# Designing a minibinder against a probable addiction module antidote protein

The target is a probable addiction module antidote protein from the Telluria group.

Target sequence: METAENPVANDQFDIERIKALPKYEAADYLRTEEALVAFINEFLADSDATMFAEAILVACKAKGMTEVASKAGIARESLYKALRPQSQPRFDTILKVLHAIGLRLVVQPICAESSDRSLGNGTTS

Starting binder: QLEEIIKELYRKAFREARKIYREKREEIKEEGLSEEEKEEKREEGQDLFENMINDMMEKIKELMEQQ

In silico complex, binder last:
């Protein structure tokens, strides 16, 4: 607790140190907008629809399944069944659930955000 | 400044969680299991995934509270 560690100064905040902490539930933390956006975006970027739906289910549990289902206009059991592993939910269901947890999808070019790599082909000069 | 560092910590943590969960999911596909056994292992994998995310989020929260 009293470590004057500066997270900017080093990468001590890594997975191994996180694993040493006492376990807590994801539901409490994924209620913040910043964490929720980062979480969903990381799984959306993978182009794996199954993992994306499962990530959405985690987010729904964090927000509260009953509240999300009510906002999405679907039964609580239907929400769970739509998002559990190996389900193939309709895309409009995905949009409704995302809106119910306060999110919407936006489209961005893949290359535009990850073009910061050194593509220096100007070495001929 | 601190906002961008926190966002990067979230991305790194979630990326590692995704990697571990994908490996667990692939183990299920490679085993010759009944559908009931596969469902049990999927639930175990989801629980592991949630626990790992919880641990990562709590650490980030602690760092944010010190600022």

Structures and binding changes are computed, not measured, reflecting how a prediction model judges each mutant's interface.

## R18Q+F49W

Problem: The starting binder is our first template, the design to beat. What happens with R18Q in helix 1 and F49W in helix 2?

Solution: Predicted binding is reduced, so the template stays. Neither design can be placed reliably on the target, leaving no contacts to explain why.

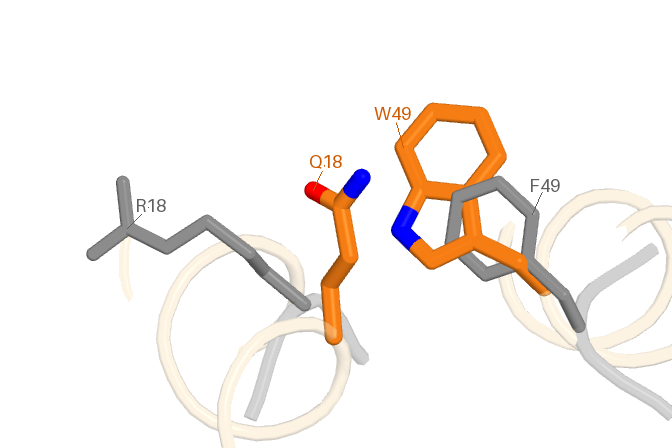
R18Q+F49W, with the old binder overlaid on the new pose, old side chains gray and new ones orange; target residues, blue elsewhere, are too distant to draw. Throughout, dashed lines are the polar contacts of just the one model drawn; some don't hold up in repeat predictions, and the text doesn't count them.

## R42L

Problem: What does R42L, trading charge for hydrocarbon in helix 2, do?

Solution: The modelled interaction gets stronger, and this mutant becomes the template. The binder now has a credible pose, with its Leu42 against target Pro85 and Gln86. Leucine plausibly suits the nonpolar proline ring better than arginine does.

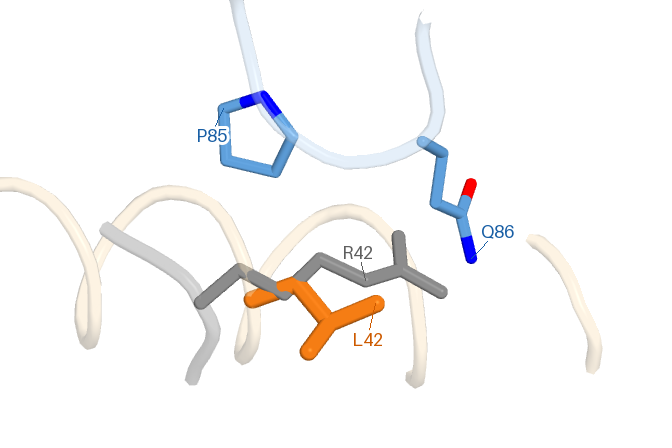
R42L beside target Pro85 and Gln86.

## I6M+N54A

Problem: How does I6M in helix 1 fare alongside N54A in helix 2?

Solution: Predicted binding improves, and both changes carry forward. Binder Ile6 lay against target Arg31, whereas Met6 only grazes Glu34. Binder Asn54 had no consistent partner, but Ala54 meets target Tyr24 and Tyr29, reasonable company for a methyl group. The pose also shifts, bringing binder Tyr10 against target Glu34 and Ala38. Neither change can take sole credit.

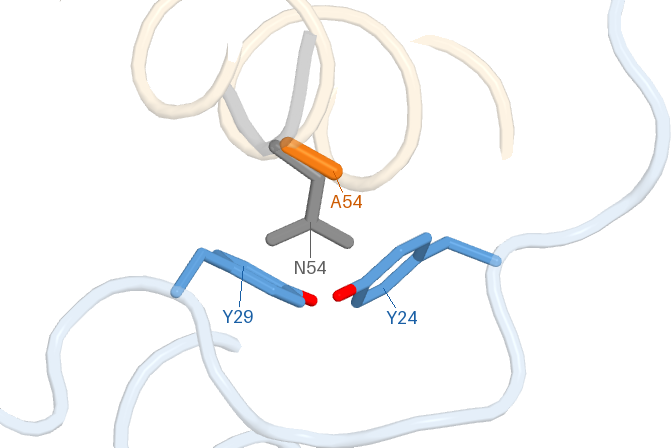
N54A with target Tyr24 and Tyr29, the old binder overlaid on the new pose.

## E39Q+Q46V

Problem: What follows from E39Q+Q46V, both in helix 2?

Solution: This mutant is expected to be a stronger binder and becomes the template. Binder residue 39 trades a salt bridge with target Arg84 for hydrogen bonds to Gln86 and the Pro85 backbone. Binder Val46 rests on that proline, which Gln46 merely brushed, and binder Asp47 gains a salt bridge to target Lys61. Together, the changes may fit the target's Pro85 loop more closely.

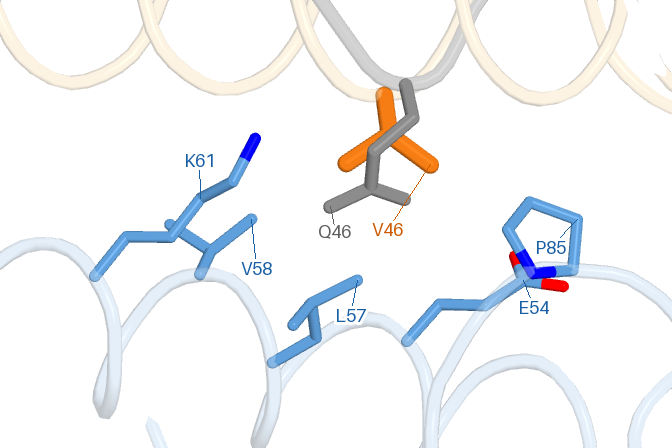
Q46V among target Glu54, Leu57, Val58, Lys61 and Pro85.

## F14W+L42V

Problem: Suppose F14W enlarges a helix 1 ring while L42V shortens a helix 2 side chain. What then?

Solution: Predicted binding falls sharply, and the template stands. Binder Phe14 had contacted target Leu30, Ala38, Phe39 and Glu42, and binder Leu42 the target's Pro85 loop. Now no reliable pose remains, and either change could be responsible.

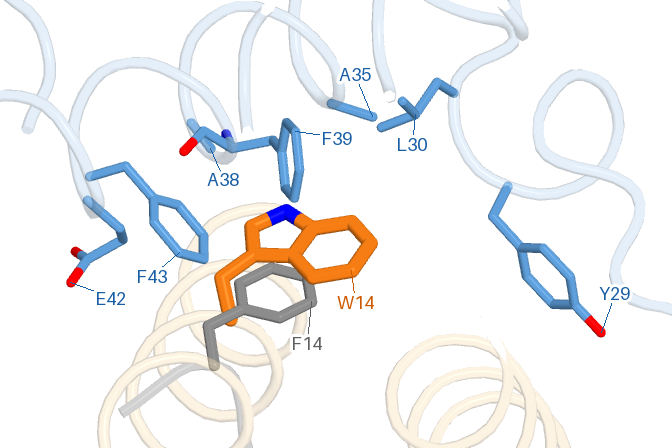
F14W with target Tyr29, Leu30, Ala35, Ala38, Phe39, Glu42 and Phe43.

## K38L+F49L

Problem: K38L+F49L puts two more leucines in helix 2. Where does it rank?

Solution: It ranks higher and becomes the template. Binder Leu38 settles against target Gln86, which Lys38 hardly reached. Binder Leu49 keeps target Phe43 and Val58 but gives up Phe39. Better nonpolar fit at either site could explain the gain.

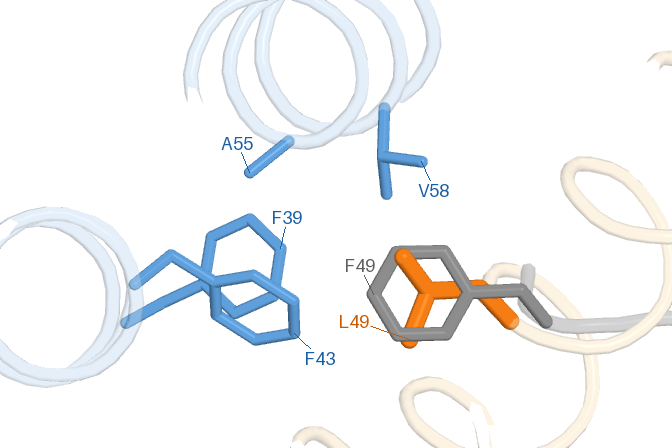
F49L near target Phe39, Phe43, Ala55 and Val58.

## K12M+R18H

Problem: What should we expect from K12M+R18H in helix 1?

Solution: The modelled interaction gets much weaker, so neither is kept. Binder residue 12 has no lasting contact in either form. Binder Arg18 had formed salt bridges with target Glu42 and Asp46; in the shifted pose, His18 meets target Thr50 and Glu54 instead. Binder Arg15 and Arg22 also lose salt bridges. Short, mostly neutral histidine probably serves this acidic patch poorly.

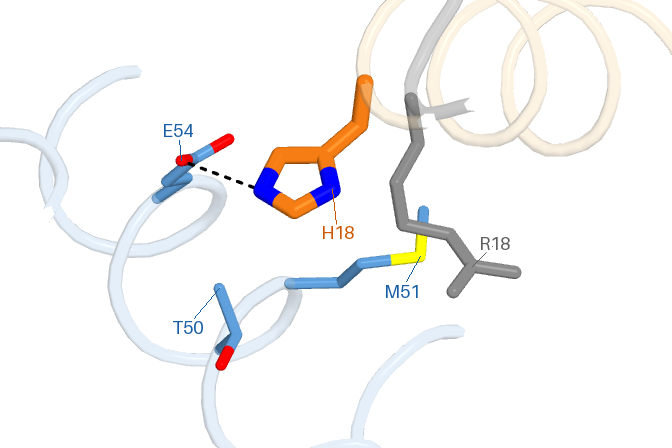
R18H with target Thr50, Met51 and Glu54, the old binder overlaid on the new pose.

## K24Q

Problem: Does removing a helix 1 charge through K24Q matter?

Solution: Predicted binding is essentially unchanged, and the template stays. Binder Lys24 had no regular partner and Gln24 only skims target Ile15, suggesting a peripheral position.

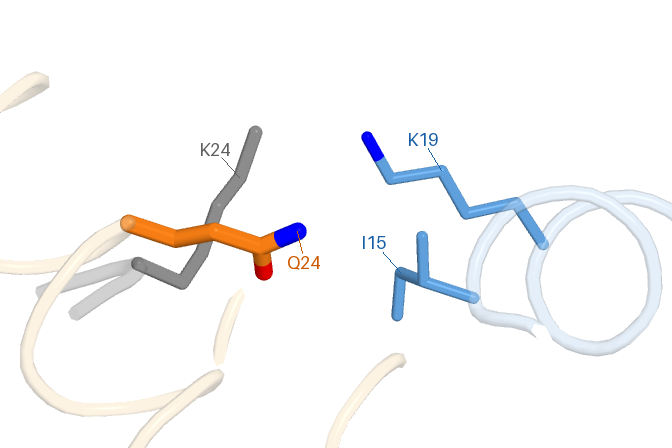
K24Q near target Ile15 and Lys19.

## L42Q+E50D

Problem: In helix 2, L42Q adds polarity and E50D shortens an acid. What results?

Solution: The pair is predicted to weaken binding and is dropped. Binder Gln42 still touches target Pro85 and Gln86, but binder Leu38 and Gln39 lose interactions with Gln86. Binder Asp50 hydrogen-bonds to target Tyr29 and lacks Glu50's salt bridge to target Lys61, perhaps for want of reach.

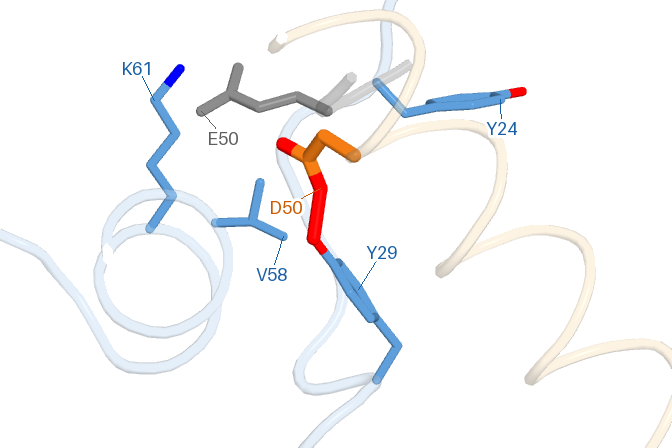
E50D with target Tyr24, Tyr29, Val58 and Lys61.

## F14W+R18K

Problem: How does F14W behave when paired with R18K in helix 1?

Solution: The mutant ranks about level with the template, which stays. Binder Trp14 occupies much the same site as Phe14, and Lys18 preserves the salt bridges to target Glu42 and Asp46. Positive charge thus seems to be what position 18 needs. Suspicion for the F14W+L42V loss moves toward valine, although the template differed then.

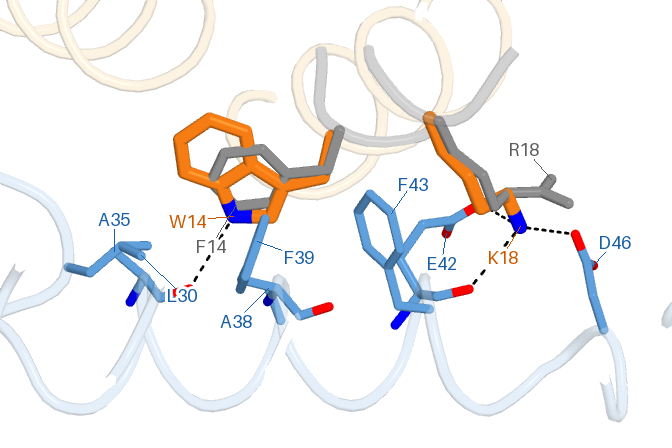
F14W+R18K with target Leu30, Ala35, Ala38, Phe39, Glu42, Phe43 and Asp46.

## Y21R+L49F

Problem: What if Y21R adds charge to helix 1 while L49F restores a helix 2 ring?

Solution: We get a weaker predicted binder and keep the template. Binder Arg21 turns Tyr21's hydrogen bond with target Glu54 into a salt bridge, and binder Phe49 regains target Phe39. Losses elsewhere may outweigh these gains, including binder Arg25's salt bridge to target Asp48.

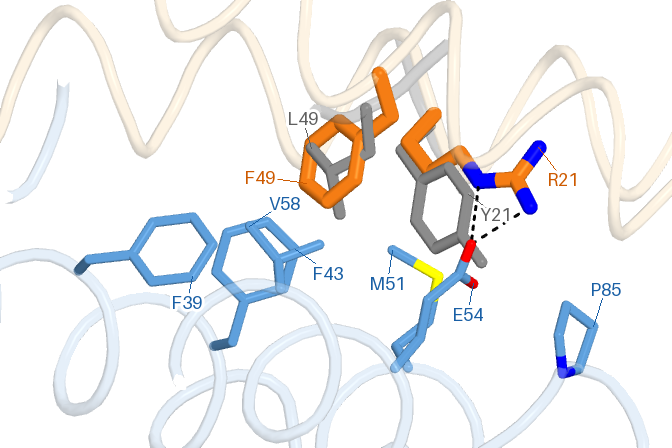
Y21R+L49F with target Phe39, Phe43, Met51, Glu54, Val58 and Pro85.

## Y10H

Problem: Y10H puts a smaller ring in helix 1. Does the prediction move?

Solution: Hardly at all, so the template remains. The pose shifts, and binder His10 keeps target Glu34 and Ala35 while losing Ala38. A new hydrogen bond to Glu34 may compensate.

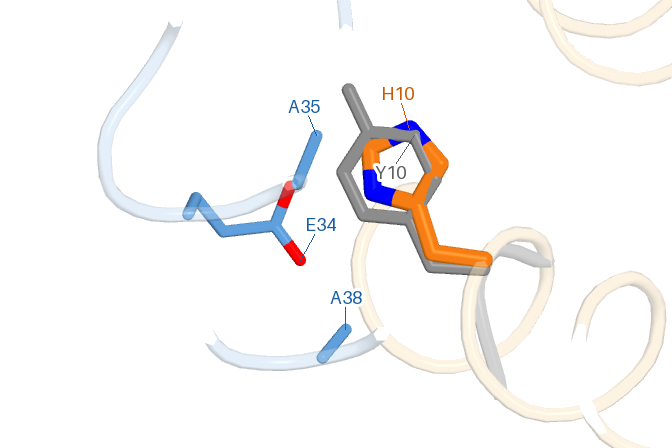
Y10H with target Glu34, Ala35 and Ala38, the old binder overlaid on the new pose.

## Y21N+I60Y

Problem: What comes of Y21N in helix 1 plus I60Y in helix 2?

Solution: Predicted binding is greatly reduced, and both are discarded. Binder Asn21 still hydrogen-bonds to target Glu54 but lacks tyrosine's contact with Met51, suggesting that the ring's packing matters. Binder residue 60 has no stable target contact before or after, though an indirect effect is possible.

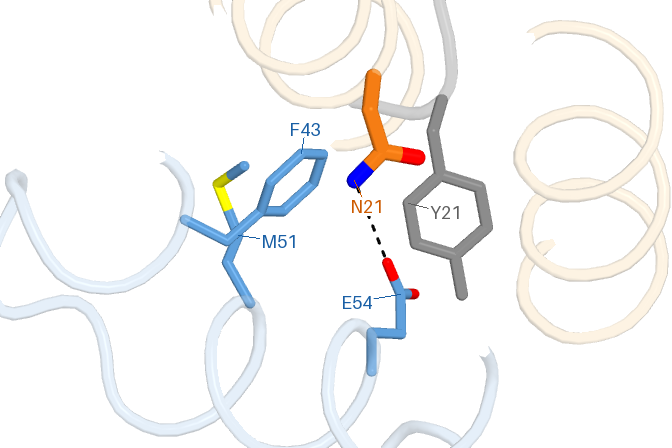
Y21N beside target Phe43, Met51 and Glu54.

## Y21E+E50T

Problem: Y21E adds an acid to helix 1, and E50T removes one from helix 2. What is the net effect?

Solution: The mutant ranks far lower, leaving the template in place. Binder Glu21 loses target Met51 and sits near Glu54, where like charges probably repel. The pose shifts, and binder Thr50 touches target Ala26 instead of Val58 and Lys61. Both changes may contribute.

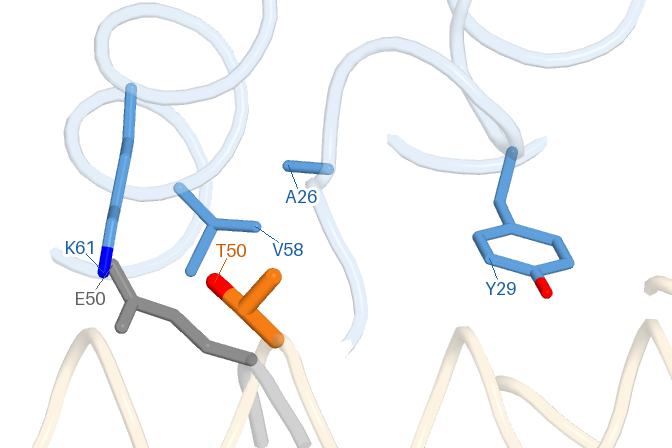
E50T with target Ala26, Tyr29, Val58 and Lys61.

## V46I+L63Y

Problem: How does extra bulk in helix 2, from V46I+L63Y, play out?

Solution: The modelled interaction is about as strong as before, and neither change is adopted. Binder Ile46 contacts target Glu54 and Pro85 just as valine did. Binder Tyr63 reaches target Pro7, where Leu63 only brushed Val8, without evident benefit.

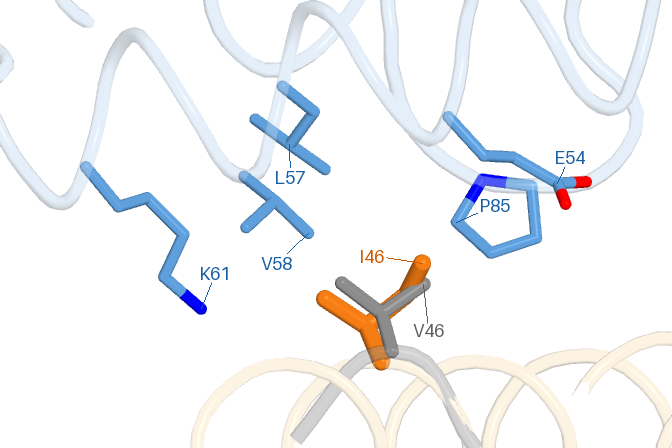
V46I among target Glu54, Leu57, Val58, Lys61 and Pro85.

## F14M+D55W

Problem: F14M removes an aromatic from helix 1, and D55W adds one to helix 2. What happens?

Solution: Predicted binding holds roughly steady, and the template is retained. Binder Met14 keeps most of phenylalanine's contacts, losing target Leu30. Binder residue 55 exchanges a salt bridge with target Arg17 for packing against Gln12 and Phe13, possibly an even trade.

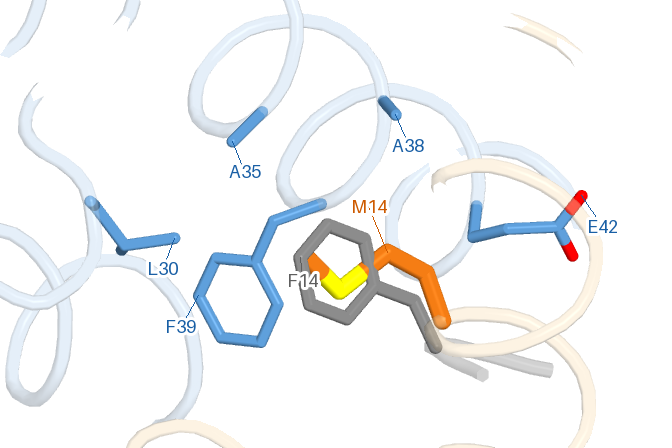
F14M with target Leu30, Ala35, Ala38, Phe39 and Glu42.

## I6M+K38L+E39Q+R42L+Q46V+F49L+N54A

The best design is the template established by K38L+F49L. It ranks far above the start, with a confidently predicted interface.

Final binder: QLEEIMKELYRKAFREARKIYREKREEIKEEGLSEEELQEKLEEGVDLLENMIADMMEKIKELMEQQ

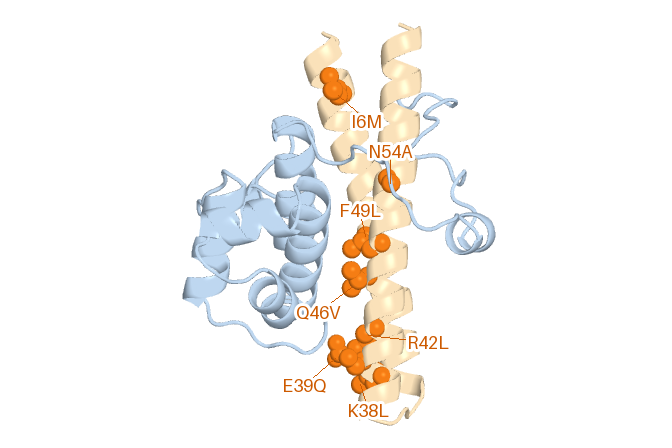
The final complex, target pale blue and binder pale orange, with side chains that differ from the start as orange spheres.

What does this target want? On binder helix 1, the predictions favor positive charges at 15, 18, 22 and 25, facing target Glu42, Asp46, Asp48 and Glu54. They favor tyrosine at 21, covering target Met51 while hydrogen-bonding to Glu54, and a large hydrophobic residue at 14 against target Ala38 and Phe39.

On helix 2, they favor Leu38, Gln39, Leu42 and valine or isoleucine at 46 around target Pro85 and Gln86. Nonpolar binder Leu49, Ile53 and Ala54 cover the target surface formed by Tyr29, Phe39, Phe43 and Val58, while binder Asp47 and Glu50 pair with target Lys61.

The predictions disfavor arginine at binder position 42. With less certainty, because these changes came in pairs, they also argue against valine or glutamine there, histidine at 18, replacing Tyr21, and shortening Glu50.